# Side-chain changes in a minibinder against a Collimonas protein

The target was the putative platelet-activating factor acetylhydrolase IB gamma subunit from Collimonas.

Target sequence: MFLFASTAHSAGHYPYYDDRVREFEADKKSYDVVMVGDSITEGGHWSELFPEVRIANRGIGGDSVTGVIDRLPSIRSTGAKYVFLMIGVNDILGGDHTAPQIAADYQNLITALADTGAKVTVQSTLYMSVPNQDAKNKEIEILNQAISRFCRENNINYVDLNSVLSRNQRLRSDVTSDHIHLNDDGYLLWKRKIRPLIDSFNQ

Starting minibinder: MKRKTLSALVKIKKDGKTYEFFLLVDRREIPPDGKVYEIVPAQVFIEDGVEIDEEIKEILLKELKRLAKELLSS

Co-folded model of the target and the binder:
């Protein structure tokens, strides 16, 4: 049983989410790239990792697929033509929805982002290395398989971050200190994995 | 900056068995105004099939409070 879901559930938003959205709405700068997701995206120091591009951080700790849908205007307001999306772990941890149900909402999110004319890159939902949670990592794999297939069928860029950050369907121990969130080495591996794609956008 | 997360592996012995619970607490901060949110979304990871009785629940709640206090003071 996971207690986290009370902060990421349903239509109701939590105070931190609302304040982050207000911060995003007050930000009038223009960007080339936007990073969209949850606490793992929020924790990335993206402008330091990619100083050559204007890159916005639109991660909110605890966020879910439907939470991202509910704040699409704050993502669009960046003006970014390139969107990198990673979401879904909090949906899985919440336990209220199956991976197929989450995938349906996720596909709607991808479509809504692409309909703005932005080039969307979907990044695999990371596994965790929390002890005794193989069942949750199995749900993450099911979600990733469904979303990878959807992206392939709809000509949406897909990047498997687990190929560099995980091993044997678990987050690598050298990229995390709490079994869920990335350390600096984790973000460097993430940077290296997506850098060729970001570099191609400026061409 | 201050530490944003803190975790613990809690082992509880009951009825000759050892159960493992992973606890995670998270501290949030909103940069533009410098306001620090002490939002600690407590996460308790439980192995499938493990029952949580009132004794275990009390132990886990006490440990979550300890982690939250430690995180907020760091």
């Amino acid at each position: 049983m996971f207690l986290f879901a009370s902060t990421a559930h349903s239509a109701g938003h939590y105070p931190y989410y609302d304040d982050r959205v207000r911060e995003f709405e007050a930000d009038k700068k223009s960007y080339d790239v936007v990073m969209v997701g949850d606490s793992i995206t929020e924790g990335g120091h993206w402008s330091e990792l990619f100083p050559e591009v204007r890159i916005a951080n639109r991660g909110i700790g605890g966020d879910s697929v439907t939470g991202v849908i509910d704040r699409l205007p704050s993502i669009r307001s960046t003006g970014a033509k390139y969107v990198f999306l990673m979401i879904g772990v909090n949906d899985i941890l919440g336990g209220d929805h199956t991976a197929p149900q989450i995938a349906a909402d996720y596909q709607n999110l991808i479509t809504a982002l692409a309909d703005t004319g932005a080039k969307v890159t979907v990044q695999s939902t990371l596994y965790m290395s929390v002890p005794n949670q193989d069942a949750k990592n199995k749900e993450i794999e099911i979600l990733n398989q469904a979303i990878s297939r959807f992206c392939r069928e709809n000509n949406i860029n897909y990047v498997d971050l687990n190929s560099v950050l995980s091993r044997n369907q678990r987050l690598r121990s050298d990229v995390t200190s709490d079994h869920i969130h990335l350390n600096d080495d984790g973000y460097l591996l993430w940077k290296r994995k997506i850098r060729p794609l970001i570099d191609s956008f400026n061409q | 900056m201050k530490r944003k997360t803190l975790s613990a592996l809690v082992k509880i012995k009951k009825d000759g068995k050892t159960y493992e619970f992973f606890l995670l607490v998270d501290r949030r901060e909103i940069p533009p105004d410098g306001k620090v949110y002490e939002i600690v979304p407590a996460q308790v990871f439980i192995e499938d099939g493990v029952e949580i009785d009132e004794e275990i629940k009390e132990i886990l709640l006490k440990e979550l409070k300890r982690l939250a206090k430690e995180l907020l003071s760091s």

Every structure and effect described here came from a computer prediction of the interface, not from measurement.

## E47D

Binder E47, in a loop, rested against target N132. Due to E47D, the predicted interaction was undermined. The variant could not be placed reliably, but aspartate keeps the charge, so its shorter reach may have mattered. The starting design remained the parent sequence.

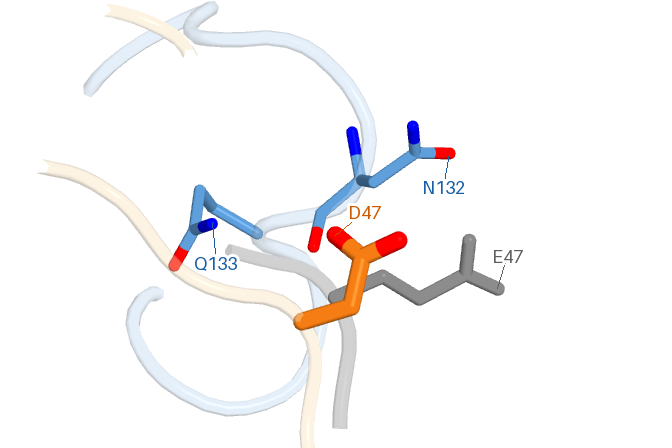
E47D near target N132 and Q133, with the old side chain gray, the new one orange and target residues blue. Here and below, any dashes link polar atoms that lie close in one sampled model; the text counts only contacts that most of the models share.

## P31K

The binder's loop residue P31 only grazed target E23. With P31K in place, predicted binding rose sharply. The binder shifted, its Y37 left target Y16 and D19, and the K31 backbone hydrogen-bonded to D19. Proline has no amide hydrogen, so gaining that donor probably mattered more than gaining a charge. This variant became the parent sequence.

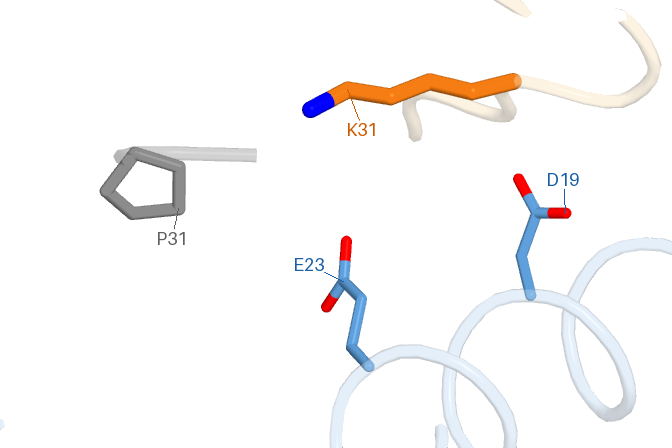
P31K with target D19 and E23, the old binder overlaid on the new pose.

## E20L

Binder E20, on strand 2, hydrogen-bonded to target N132. The E20L variant's computed binding was far weaker than that of the parent sequence, and no dependable pose emerged. A leucine side chain cannot make that bond, which may have anchored this part of the sheet. E20 stayed.

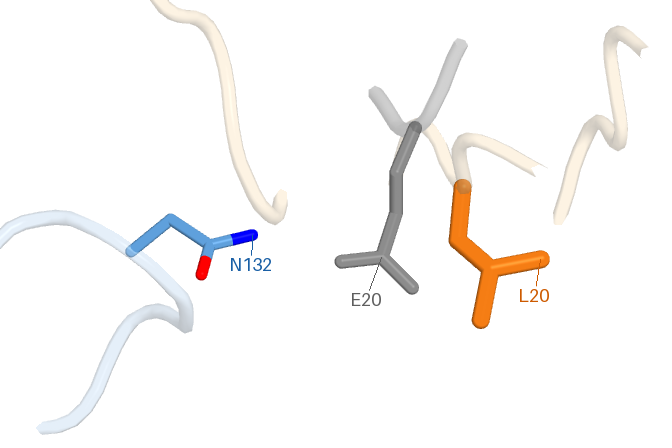
E20L beside target N132, overlaid on the earlier pose.

## E38A/D48E

Binder E38, on strand 3, brushed target M1 and F2, while the binder's loop residue D48 brushed target A135. According to the prediction, E38A/D48E bound better than the parent sequence. A38 still skimmed F2 and E48 skimmed A135, so the contacts neither explained the gain nor singled out either change. Both were carried forward.

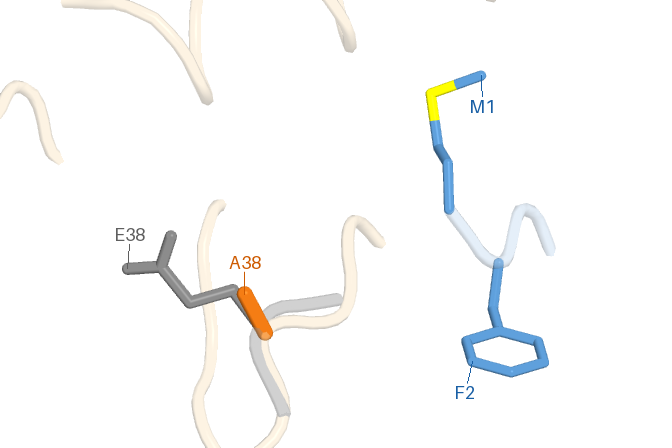
E38A with target M1 and F2.

## S7H

On binder strand 1, S7 made only glancing contact with target S177 and D178. The model suggested that S7H left affinity far lower than before. Histidine touched the same pair just as lightly, but the binder moved, perhaps because the ring lacked room in the old pose. Serine was retained.

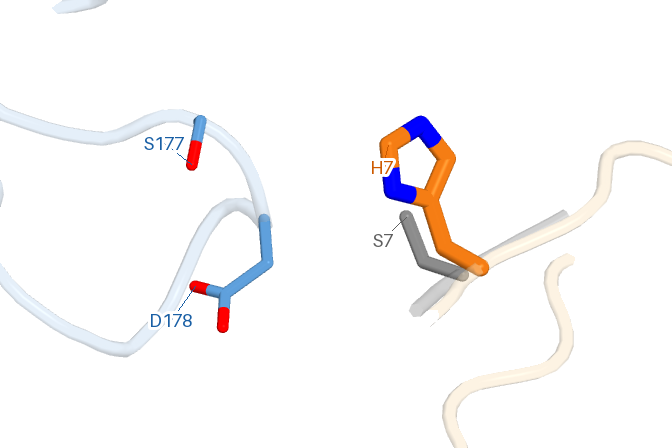
S7H with target S177 and D178.

## I46K

The binder's loop residue I46 hydrogen-bonded through its backbone to target Q133. After I46K, the binder was expected to bind much more loosely. That bond survived, but the pose changed: binder R28 reached target S39 and E42, binder P41 met target L93, and binder I30 left target P15, Y16 and D19. Losing the I30 packing may have been the cost, though why lysine prompted it was unclear. The change was dropped.

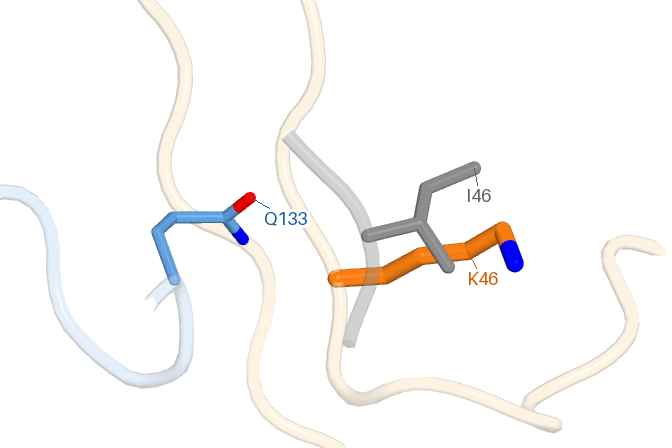
I46K with target Q133.

## E29R/E48D

Binder E29, on strand 2, lightly touched target Y16 and D19, and binder E48 grazed target A135. Due to E29R/E48D, the modelled interaction was severely undermined. There was no trustworthy pose to interpret, and the charge reversal at 29 could not be separated from the return to aspartate at 48. Neither was kept.

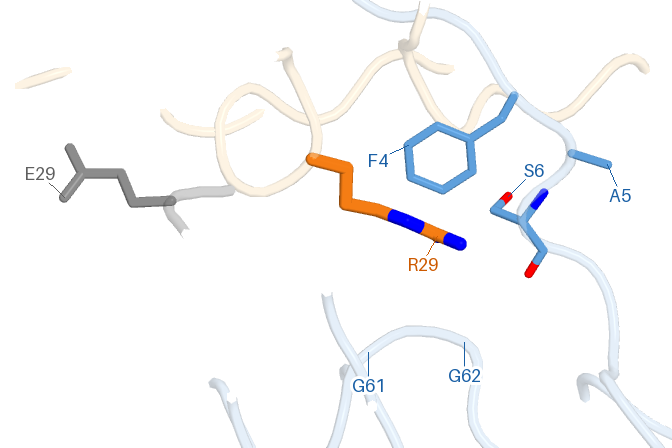
E29R overlaid on the earlier pose, with target F4, A5, S6, G61 and G62.

## F45V

Binder F45, on strand 4, nestled among target L93, V130, Q133 and I180. With F45V in place, predicted binding fell steeply, and the binder's placement became uncertain. Valine was probably too small to span this largely hydrophobic patch. F45 stayed.

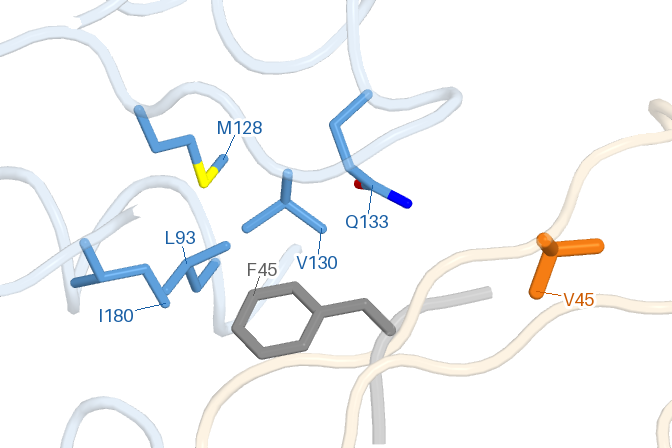
F45V overlaid on the earlier pose, with target L93, M128, V130, Q133 and I180.

## K31R

Binder K31 held target D19 through its backbone. The K31R variant's predicted binding was on par with that of the parent sequence. Arginine made the same bond, consistent with the main chain doing the work in this loop. Lysine was retained.

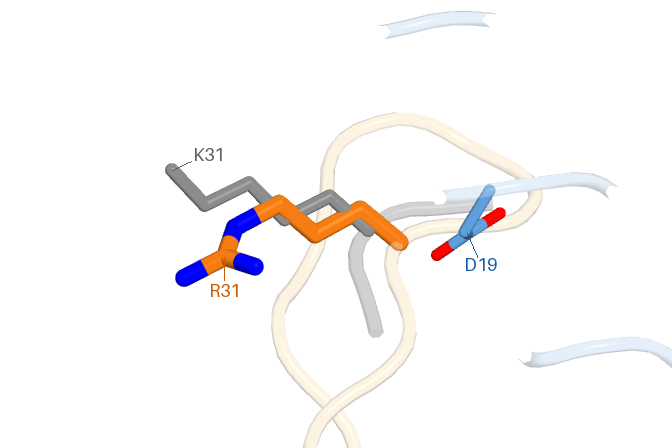
K31R with target D19.

## E29F/A42S

Binder E29 skimmed target Y16 and D19, and binder A42, on strand 4, shared a backbone-to-backbone hydrogen bond with target F4. According to the prediction, E29F/A42S bound far worse than the parent sequence. In a shifted pose, F29 lay against target Y14 and G61, while S42 lacked the F4 bond. Binder R28 gained a salt bridge to target E42 and binder P41 met target L93, but binder I30 again lost its packing. The losses apparently outweighed the gains, though neither change could be blamed alone. Both were discarded.

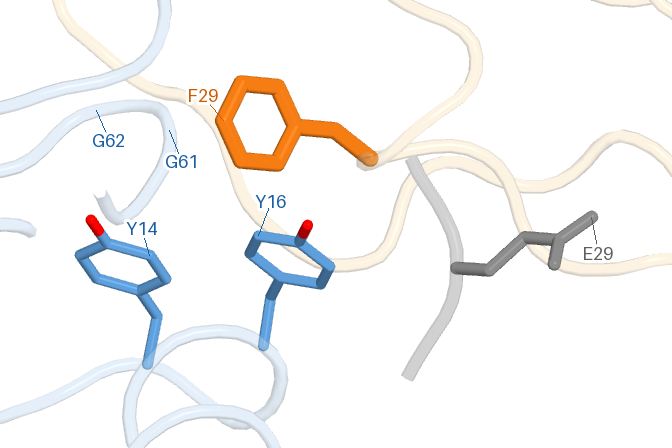
E29F with target Y14, Y16, G61 and G62, the old binder overlaid on the new pose.

## I30L

Binder I30, on strand 2, sat against P15, Y16 and D19 of a target helix. The model suggested that I30L left affinity much lower than before. The binder shifted, L30 found no lasting contact, and the neighbouring K31 lost its bond to D19, although binder L24 and R28 picked up target I180 and S39, respectively. The two side chains are isomers, so isoleucine's β-branched shape probably made the fit. I30 stayed.

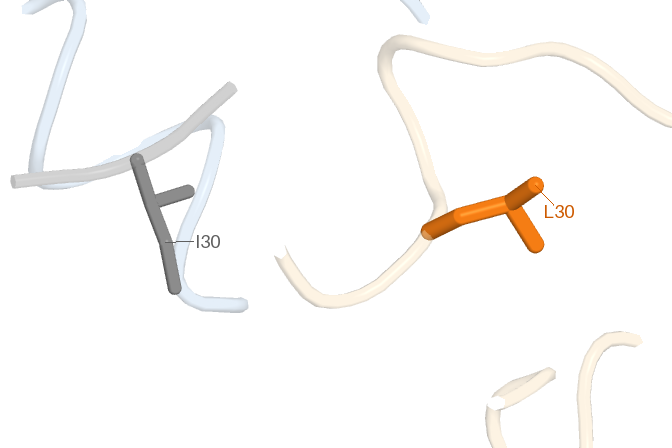
I30L, with the old binder overlaid on the new pose.

## D26E

Binder D26, also on strand 2, had no consistent contact with the target. After D26E, the binder was predicted to bind tighter. E26 lay against target H181, presumably brought within reach by the extra methylene, and binder V40 and A68 both gained contact with target L3. This variant became the parent sequence.

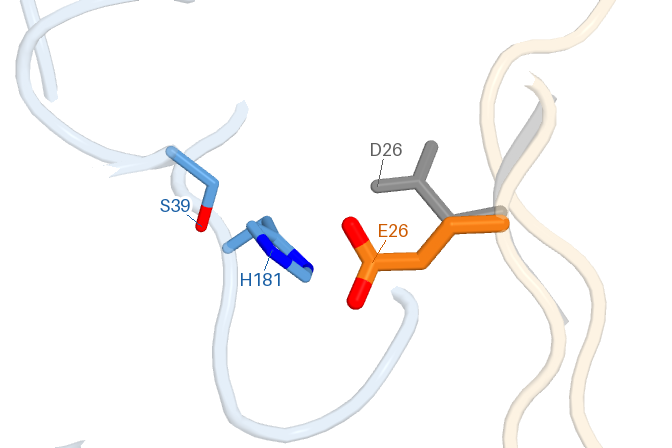
D26E with target S39 and H181.

## R3F

Binder R3, in the N-terminal loop, had no regular partner on the target. Due to R3F, the computed interaction was weakened. The new ring met target S39 and H181, but binder I39 and V40 let go of target F2 and L3, possibly a poor exchange. The change was dropped.

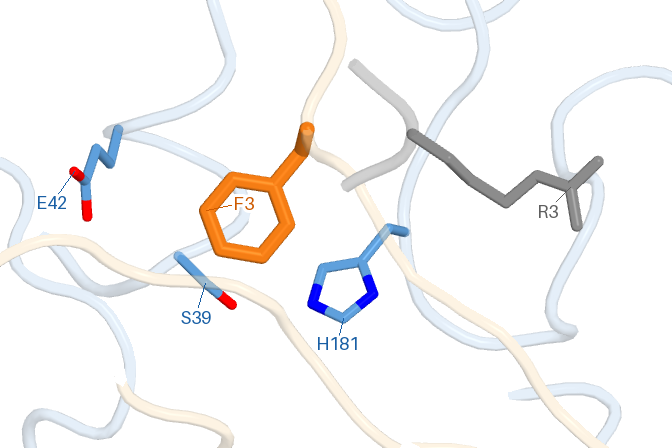
R3F with target S39, E42 and H181, the old binder overlaid on the new pose.

## E29I

Binder E29 still lay at the fringe of target Y16 and D19. With E29I in place, predicted binding stayed level. Isoleucine was equally peripheral, and binder K69 gained contact with target M1. The negative charge therefore seemed dispensable, but the parent sequence was unchanged.

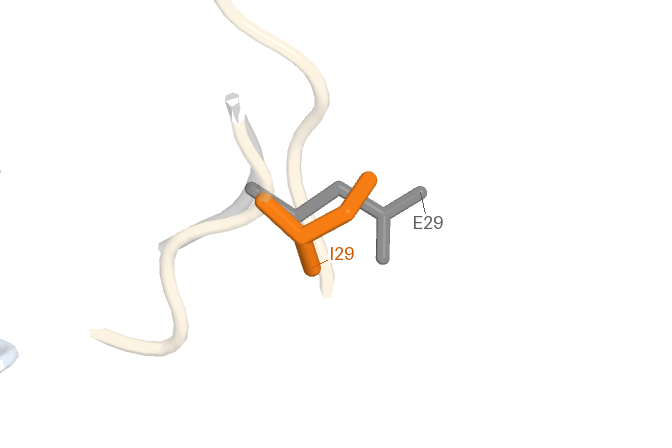
The binder's E29I change in close-up.

## K2R/P41R

Of these two binder loop residues, K2 had no stable target contact and P41 grazed target F4. The K2R/P41R variant's modelled binding was weaker than that of the parent sequence. R2 lay against target H45 and Y187 and formed a salt bridge with D184, while R41 only brushed target G62 and N90. Losing proline's rigidity may have cost more than these contacts returned. Neither change was kept.

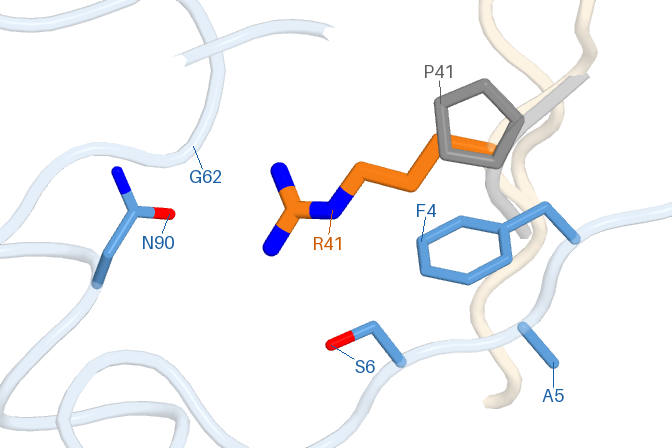
P41R with target F4, A5, S6, G62 and N90.

## F22L

Binder F22, on strand 2, covered target V130, P131 and H179. According to the prediction, F22L bound worse than the parent sequence. Leucine kept V130 and H179 but missed P131. Binder S7 gained contact with target D178, whereas binder E20 lost its bond to target N132 and binder A68 left target L3. The broad ring probably seated this strand better, and it was retained.

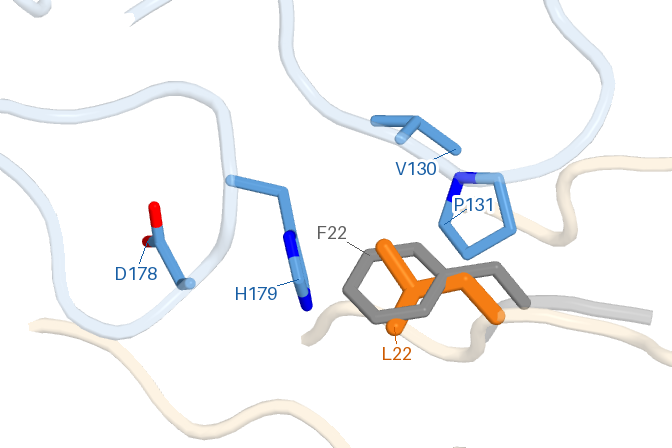
F22L with target V130, P131, D178 and H179.

## K2R

Binder K2, with no steady partner, was now changed alone. The model suggested that K2R left affinity about where it was. R2 made no lasting contact this time, and binder A68 and L72 came away from target L3 and M1. This pointed to P41R, alone or in combination, as the liability in the earlier pair. K2 stayed.

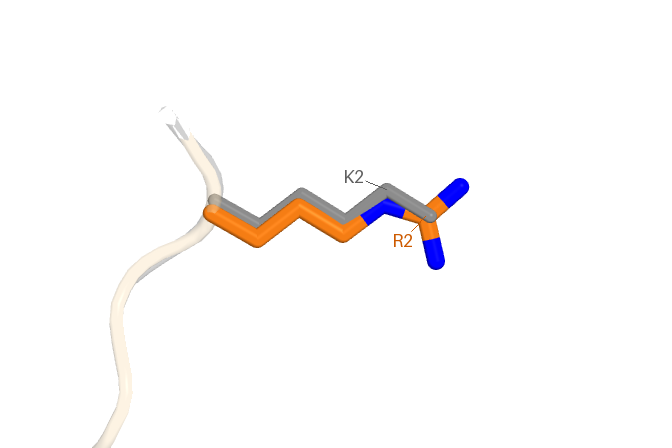
The binder's K2R change in close-up.

## F22Y

This change added a hydroxyl to binder F22, the ring lying over target V130, P131 and H179. After F22Y, the binder was expected to bind much as before. Tyrosine kept all three contacts and hydrogen-bonded to the backbone of target D178, while binder A68 left target L3. The new bond may only have repaid the cost of desolvating the hydroxyl. F22 stayed.

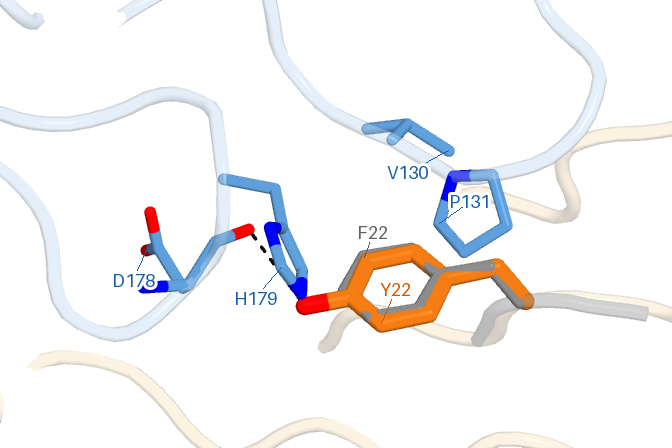
F22Y with target V130, P131, D178 and H179.

## The resulting design and what the target favored

The best design carried P31K/E38A/D48E/D26E and was predicted to bind far better than the start, with a confidently modelled interface.

Final sequence: MKRKTLSALVKIKKDGKTYEFFLLVERREIKPDGKVYAIVPAQVFIEEGVEIDEEIKEILLKELKRLAKELLSS

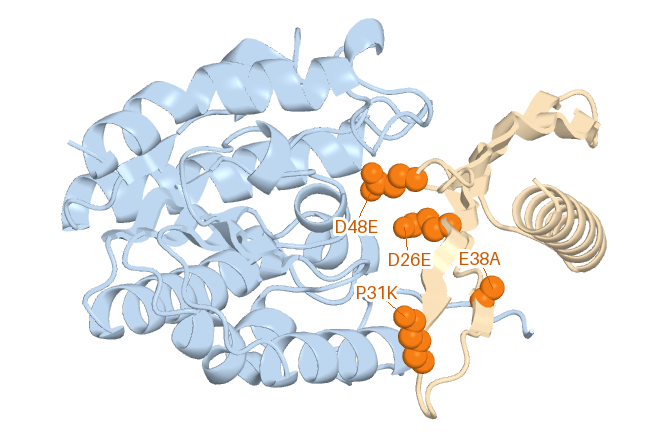
The final complex, with the target pale blue, the binder pale orange and side chains changed from the start as orange spheres.

The predictions favored three well-fitted hydrophobic side chains on the binder: phenylalanine at 45 against target L93, V130 and I180, phenylalanine or tyrosine at 22 over target V130, P131 and H179, and isoleucine at 30 against target P15, Y16 and D19. They also favored a free backbone amide at binder position 31 for target D19, with lysine or arginine serving equally. Glutamate was preferred at binder positions 20 and 47, beside target N132, and at 26, beside target H181.

They disfavored shrinking the aromatic residues, moving the branch at 30, or placing histidine at 7, phenylalanine at 3, lysine at 46 and probably arginine at 41. Extra contacts alone were a poor guide: every variant seen to pull position 30 off the target helix gained contacts elsewhere, yet was predicted to bind far worse.